Biochemist: The site features a tryptophan on a beta strand, among tyrosines and a histidine. Our target is a DUF2787 domain-containing protein from Gammaproteobacteria: MVMIEQHYGELSIDDALHSSLEALLNKYNISDNAERLVLNCRQMSYYRHRQGLHPIEVQLKRESTSSPWLVVFFASFSYPDDNSTTVEPELYFHLANRWCYQPDVGSTDLSHPEVQELLSVWMKAFARHLSRNVFDDVQLTMVGTFN

The starting binder is a nanobody, numbered sequentially along its chain: QVQLQESGGGLVMTGGSLRLSCAVSGRTYIIEFVAWFRQAPGKEREFVSGMLLVGGNTYSADSVKDRFTISRDKTKNTVYLQMNSLKPEDTAVYYCAAALEFYKPKYSEPSDYDYWGQGTQVTVSS

Folding the sequences together gives this model.
């Protein structure tokens, strides 16, 4: 059974999102020696027509095969302008190391109240979308293993 | 999983310039931060300059921030260190390093980097 750490010091993953992510990851056969995972949630219409939800990426790691998974970051992506052919980060919340990226602001400290409020709103929206099954392309990729 | 290869080192006169290159290959999409370190004989490895790959923020040691510039070519997966106004005290082996995770309080700590290149020698003569 997949266990995801919910509490990161004074930060916590939203209850609904935490439950939805654990349920989602439990649908996969995760290798016993997996050390790092990437979850991608997409609506393919965003790529085809520039319409729909912006793509989301979650990275997870664990310190041992018996440890719970830790969220490294939550990120969303968008096309920066009409001429772009690839998406770029639009919001990037690094929970493990307490930083956040926004295009017009740059890298900031995740401990700032305004950033924490933004993260809270973002997590609730993501949880809602997961509960409504609005993503039509959901992939979990193993990107690292223990030696 | 990730390989780093430095190039561009050499012998240069005081006041001269060099550009170092760090070619990053392998599973490059998981790398958050790339940095240059240097080590002079008998000294510890020290941070020179680094770049957060998400968004492009750069960080440089106070001793070099007016003279060295870090940059990136996304299409070649290559990070550069432009070194201008070189001084004899810049003589060192320069190492490229990559971190899977950027951690702002410790970006200058060698122990927080997961992959290292072989190094390239820079010698600044009087």
């Amino acid at each position: 059974m997949v266990m995801i750490e919910q509490h990161y010091g004074e930060l916590s993953i939203d209850d609904a999102l935490h439950s939805s992510l654990e349920a989602l990851l439990n649908k996969y056969n995760i290798s016993d020696n997996a050390e790092r995972l990437v979850l991608n949630c997409r609506q393919m219409s965003y790529y085809r027509h520039r319409q729909g939800l912006h793509p989301i990426e979650v990275q997870l790691k664990r310190e041992s095969t018996s440890s719970p998974w830790l969220v490294v970051f939550f990120a969303s992506f968008s096309y920066p302008d009409d001429n772009s052919t690839t998406v770029e980060p639009e919001l990037y919340f690094h929970l493990a190391n307490r930083w956040c990226y926004q295009p017009d602001v740059g890298s900031t400290d995740l401990s700032h109240p305004e950033v924490q409020e933004l993260l809270s709103v973002w997590m609730k929206a993501f949880a809602r979308h997961l509960s409504r099954n609005v993503f039509d392309d959901v992939q979990l990729t193993m990107v690292g293993t223990f030696n | 999983q990730v390989q780093l290869q430095e190039s561009g080192g050499g012998l240069v006169m005081t006041g001269g310039s060099l550009r170092l290159s760090c070619a990053v290959s392998g599973r490059t999409y998981i790398i958050e931060f790339v940095a240059w370190f240097r080590q002079a004989p008998g000294k510890e490895r020290e941070f020179v300059s680094g770049m957060l790959l998400v968004g492009g923020n750069t960080y440089s040691a106070d001793s070099v921030k007016d003279r060295f510039t870090i940059s990136r070519d996304k299409t070649k997966n290559t990070v550069y260190l432009q070194m201008n106004s070189l001084k004899p005290e810049d003589t060192a082996v320069y190492y490229c390093a990559a971190a899977l995770e950027f951690y702002k309080p410790k970006y200058s700590e060698p122990s927080d980097y997961d992959y290292w290149g072989q190094g390239t020698q820079v010698t600044v003569s009087s």

Structural biologist: Every structure and effect here is a model's prediction, plausible but not verified by experiment.

Biochemist: What do Y29F, E101P and F102M do to the binder?

Structural biologist: Tyr29 rests on target Val143. Glu101 forms salt bridges with target Arg36 and Lys61, and Phe102 lies against target Trp99, its backbone hydrogen-bonding to that residue and Asn97. The variant ranks far lower, with no reliable pose. Proline removes a charge and constrains CDR3, a plausible but unisolated cause.

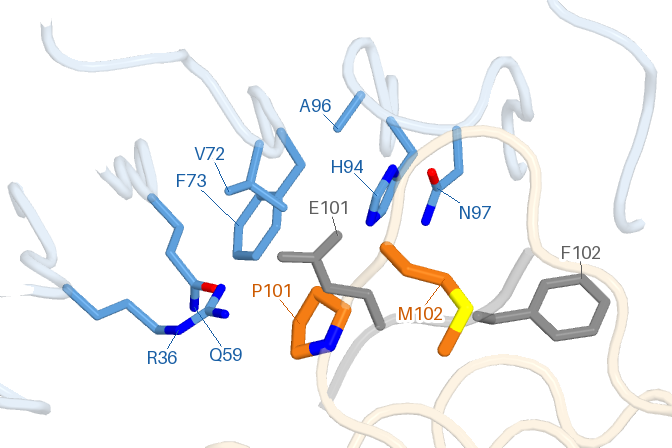
E101P and F102M overlaid on the earlier pose near Arg36, His94 and Asn97, with old side chains gray, new ones orange and target residues blue. The close-ups each come from a single predicted structure, whose polar contacts are dashed; the discussion ignores those that don't recur across predictions.

Biochemist: And Y29F with E32S and D112S?

Structural biologist: Besides Tyr29, this changes Glu32, which hydrogen-bonds to target Tyr92 and His94, and Asp112, which has no lasting contact. It comes out far behind in the prediction and finds no settled position. Serine may be too short to reach those partners.

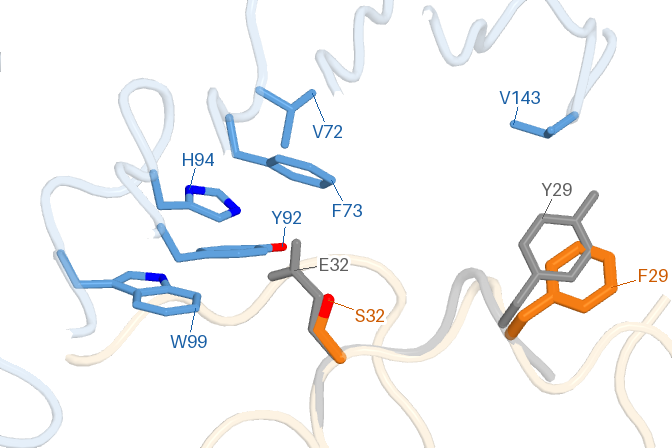
Y29F and E32S overlaid on the earlier pose, with target Tyr92, His94 and Val143.

Biochemist: What about E32Q, G55Q and Y103F?

Structural biologist: Glu32 has those hydrogen bonds, Gly55 grazes target Tyr101, and Tyr103 leans on target Asn97. By the model, binding is much less likely, and the placement is uncertain. Glutamine keeps glutamate's length, so charge may matter, though the other edits could be responsible.

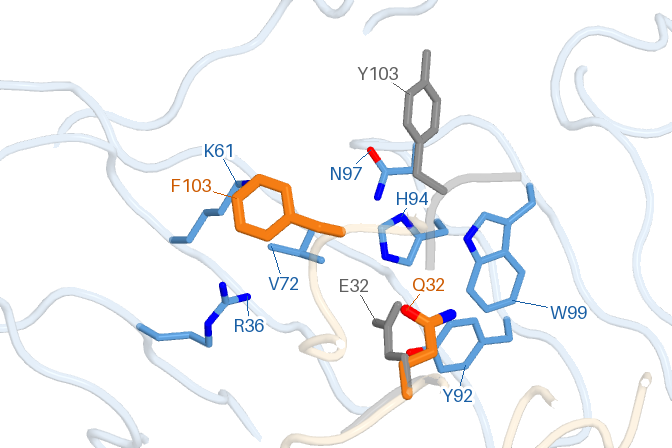
E32Q and Y103F overlaid on the earlier pose, with target Tyr92, His94 and Asn97.

Biochemist: How do L52V and V54F fare in CDR2?

Structural biologist: Leu52 touches target Trp99, while Val54 nestles against target Pro89, Tyr92 and Tyr101. The pair is expected to hurt badly, and no dependable pose emerges. Shortening one side chain and enlarging the other may spoil the fit against these rings.

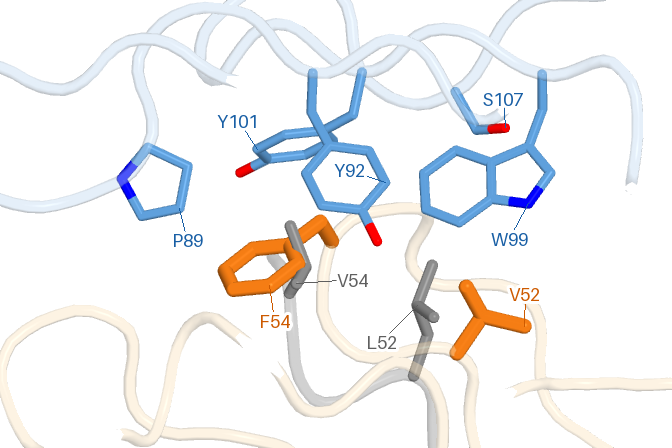
L52V and V54F beside target Pro89, Tyr92, Trp99 and Tyr101.

Biochemist: Suppose we take Y29M and E101V?

Structural biologist: Tyr29 covers target Val143, and Glu101 pairs with the two basic residues. This ranks much lower, without a convincing pose. Valine cannot form salt bridges, which I suspect matters most.

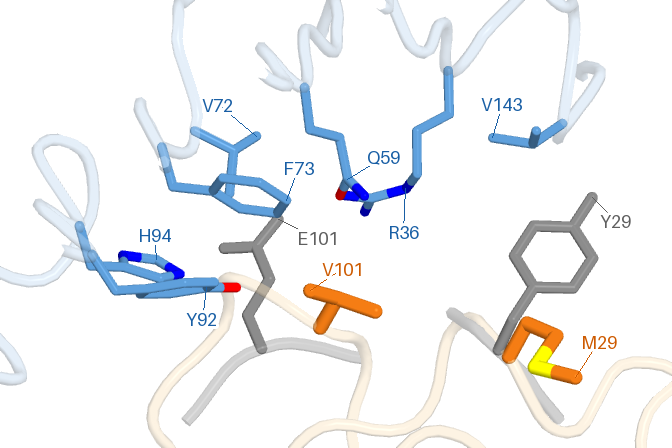
Y29M and E101V overlaid on the earlier pose, with target Arg36, Val72 and Val143.

Biochemist: And E32R alone?

Structural biologist: It replaces the hydrogen-bond partner of target Tyr92 and His94. The variant falls far behind in the prediction, and the model cannot place it securely. Arginine is longer, positive and a hydrogen-bond donor, probably a poor match where a carboxylate sat.

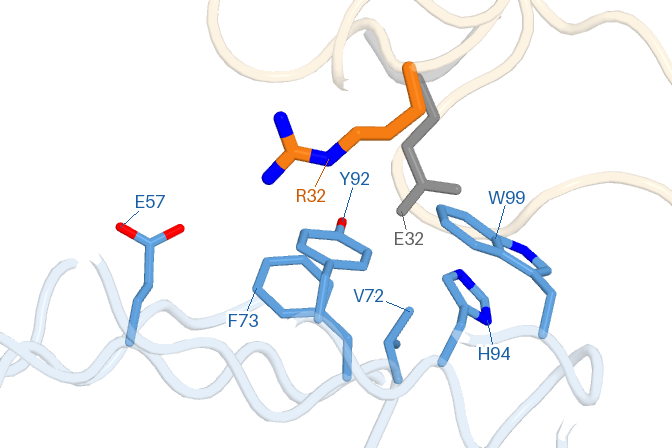
E32R overlaid on the earlier pose, with target Tyr92, His94 and Trp99.

Biochemist: What happens with L100G and Y103N?

Structural biologist: Leu100 only brushes target Arg36, and Tyr103 rests on Asn97. This variant is less likely to bind, by the model, and its pose is unresolved. Glycine might loosen CDR3, but the pair cannot separate the two effects.

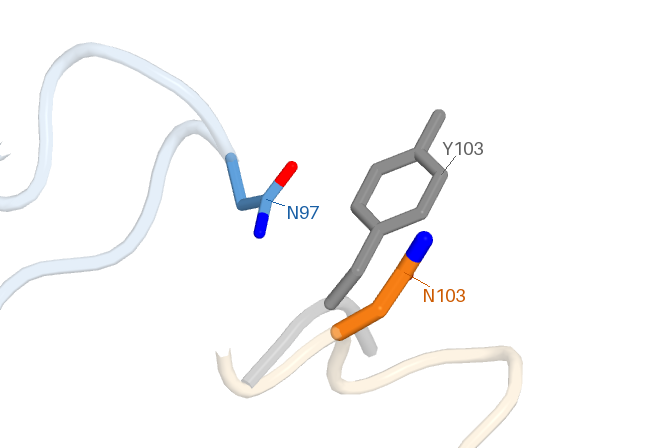
Y103N beside target Asn97.

Biochemist: How about L52M and F102Y?

Structural biologist: Both original residues lie against target Trp99. The variant ranks lower, with no trustworthy pose. The edits are conservative, so perhaps the space around that indole ring is particular about shape.

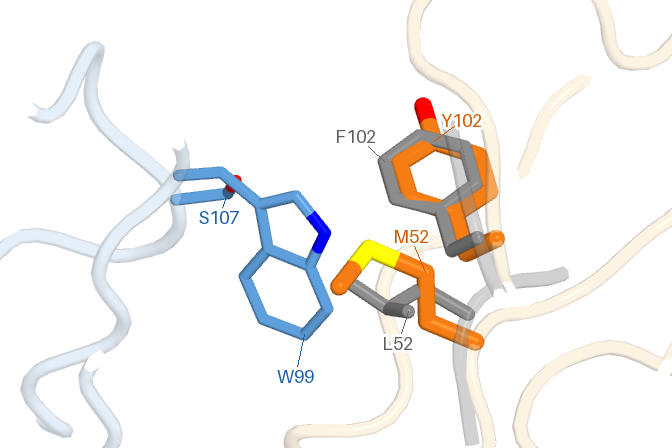
L52M and F102Y with target Trp99 and Ser107.

Biochemist: Then L52V, L100D and E101V?

Structural biologist: Leu52 meets target Trp99, Leu100 skims Arg36, and Glu101 bridges Arg36 and Lys61. Together the edits are expected to hurt greatly, leaving no clear pose. An acid next door apparently cannot rescue a variant missing both Glu101 and Leu52.

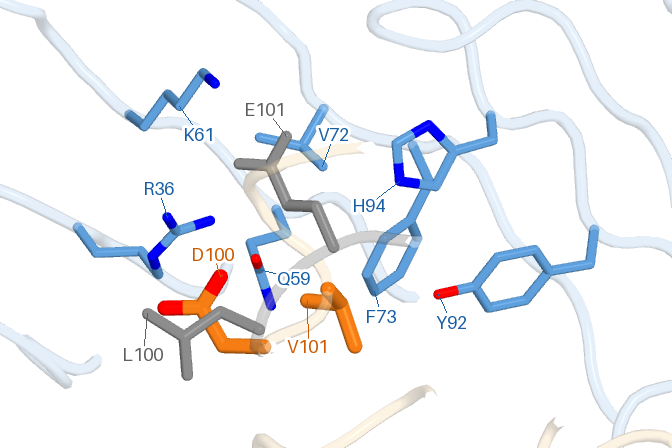
L100D and E101V overlaid on the earlier pose, with target Arg36, Lys61 and Val72.

Biochemist: What do Y29Q and N57D give?

Structural biologist: Tyr29 sits on target Val143, and Asn57 hardly reaches target Gly106 and Ser107. This comes out ahead in the prediction and becomes the running best. Asp57 hydrogen-bonds to Ser107, including its backbone. Gln29 makes no steady contact, but binder Arg27 now lies against Val143. The new hydrogen bonds may explain the gain, and the tyrosine seems dispensable.

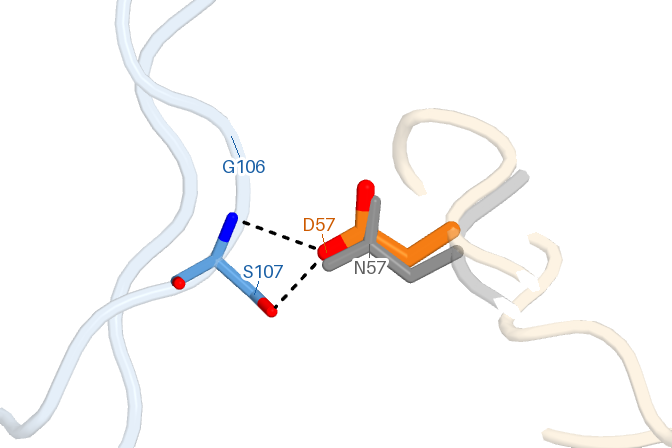
N57D beside target Gly106 and Ser107.

Biochemist: And Y103N alone on that background?

Structural biologist: Tyr103 still leans on target Asn97. By the model, the variant is far more likely to bind, making it the running best. Asn103 keeps that contact, while Glu32 settles against target Tyr92 and Glu101 against His94. The smaller side chain may let the loops seat more closely. Its earlier showing may therefore reflect L100G or the different background.

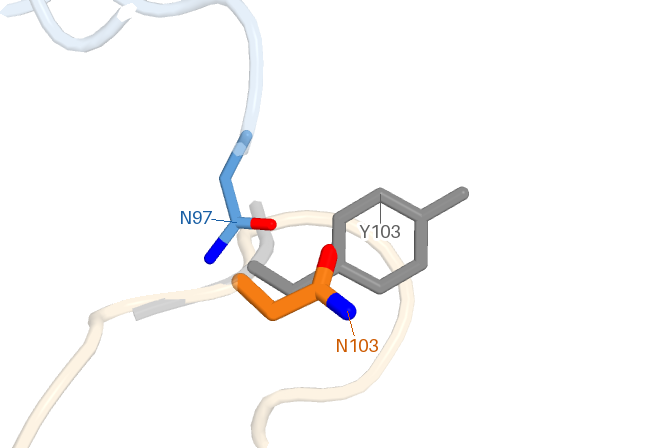
Y103N next to target Asn97.

Biochemist: What about adding I30L, K104P and D112S?

Structural biologist: Ile30 contacts target Val143, Lys104 grazes Ser107, and Asp112 has no steady partner. The variant ranks higher, and all three edits carry forward. Leu30 stays on Val143, Pro104 meets target Trp99, and Ser112 remains uninvolved. Glu101 gains a hydrogen bond to Asn97, while Asp57 keeps only its bond to the Ser107 backbone. Proline may steady CDR3, though no edit is isolated.

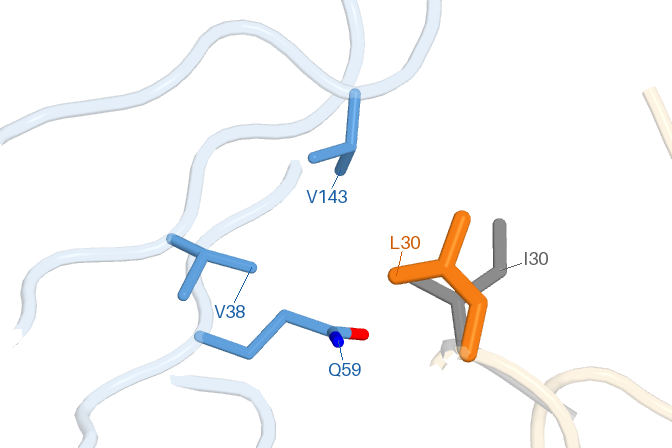
I30L with target Val38, Gln59 and Val143.

Biochemist: How does E101W fare?

Structural biologist: Beyond its salt bridges, Glu101 hydrogen-bonds to target Asn97 and fits against Lys61, Val72 and His94. The variant ranks far below the running best, with no credible pose. This single edit suggests that hydrophobic bulk cannot replace an acid here.

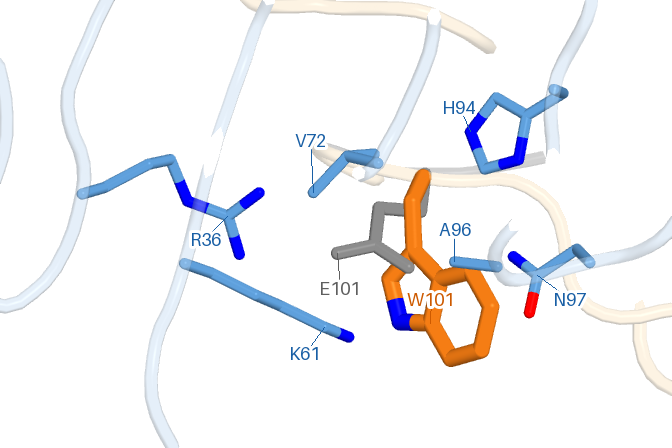
E101W overlaid on the earlier pose, with target Arg36, Lys61, Val72 and His94.

Biochemist: And E32A with F102V?

Structural biologist: Glu32 bonds to target Tyr92 and His94 and now also touches Trp99. Phe102 lies on Trp99, with backbone bonds to it and Asn97. The pair is expected to hurt severely. Ala32 makes no lasting contact. Val102 touches Tyr92 and Trp99 but keeps only the Asn97 bond, and Glu101 loses its His94 contact and a bond to Asn97. The central hydrogen-bond network seems to unravel.

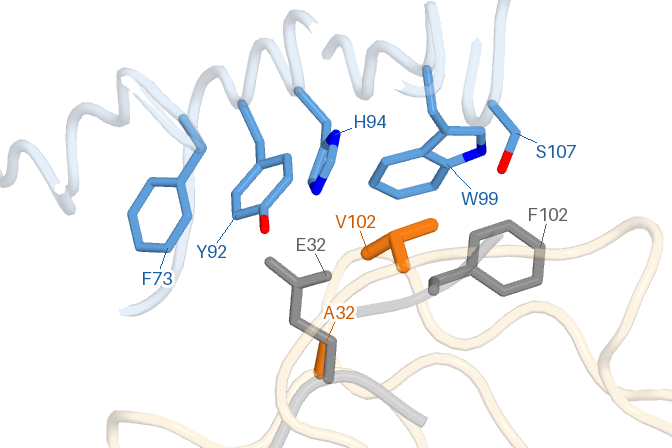
E32A and F102V with target Tyr92, His94 and Trp99.

Biochemist: What of L30S and D57R?

Structural biologist: Leu30 covers target Val143, and Asp57 bonds to the Ser107 backbone. This comes out behind in the prediction. Ser30 loses hold, Arg57 merely brushes Ser107, and binder Val54 leaves Trp99. Serine probably offers too little nonpolar surface, and arginine's side chain cannot accept a hydrogen bond.

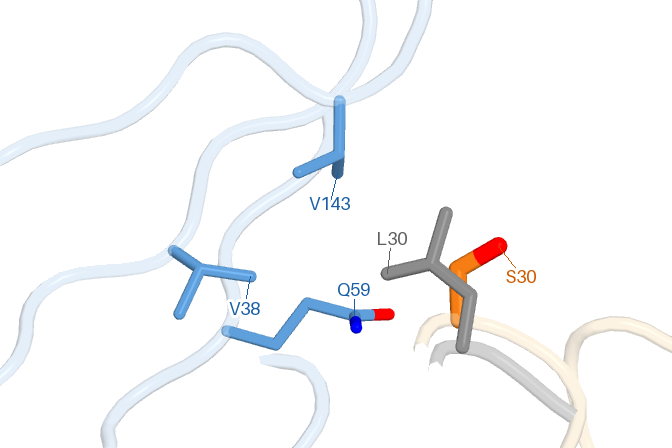
L30S with target Val38, Gln59 and Val143.

Biochemist: And P104L?

Structural biologist: Pro104 rests against target Trp99. The variant ranks lower. Leucine keeps that contact, and binder Asp57 and Tyr59 gain hydrogen bonds to Ser107, but Glu101 loses one to Asn97. Proline's rigidity may count for more than the added bonds.

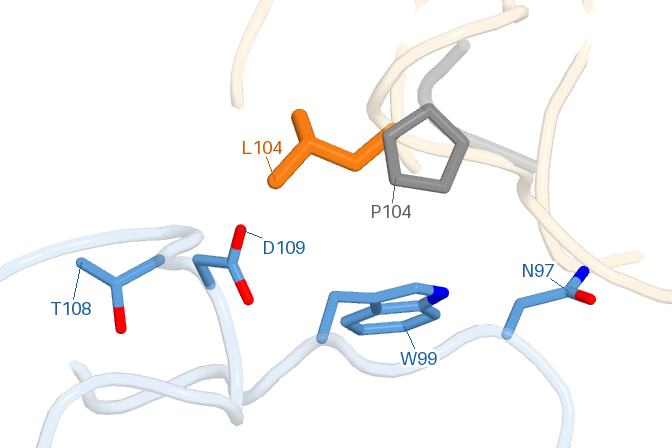
P104L with target Asn97, Trp99, Thr108 and Asp109.

Biochemist: Which design is best overall?

Structural biologist: The one carrying Y29Q, I30L, N57D, Y103N, K104P and D112S. It ranks far above the start, with a confidently predicted interface: QVQLQESGGGLVMTGGSLRLSCAVSGRTQLIEFVAWFRQAPGKEREFVSGMLLVGGDTYSADSVKDRFTISRDKTKNTVYLQMNSLKPEDTAVYYCAAALEFNPPKYSEPSSYDYWGQGTQVTVSS

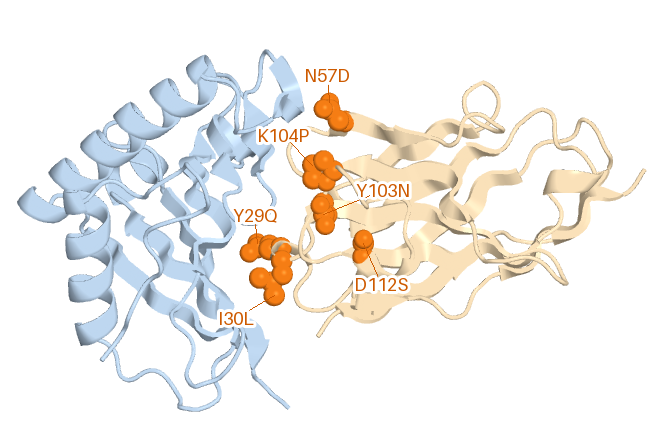
The whole final complex, target pale blue and binder pale orange, with side chains that differ from the start as orange spheres.

Biochemist: So what does this target want?

Structural biologist: The predictions favor two glutamates on the binder: Glu32 facing target Tyr92 and His94, and Glu101 facing Arg36 and Lys61. Every variant replacing either falls far behind. They also favor close nonpolar packing around target Trp99, from Leu52, Val54, Phe102 and Pro104, with backbone hydrogen bonds from position 102.

At the edges, the model prefers asparagine to tyrosine at 103, and appears to like an acceptor at 57 for target Ser107 and an aliphatic side chain at 30 for Val143. Binder Arg27, bonded to the Val143 backbone, and Lys74, paired with target Glu88, persist but are never varied. Avoid removing either glutamate or swapping out Pro104 for leucine, and be wary of glycine at 100 or reshaping the side chains around the tryptophan, though those last two cautions rest on combined edits.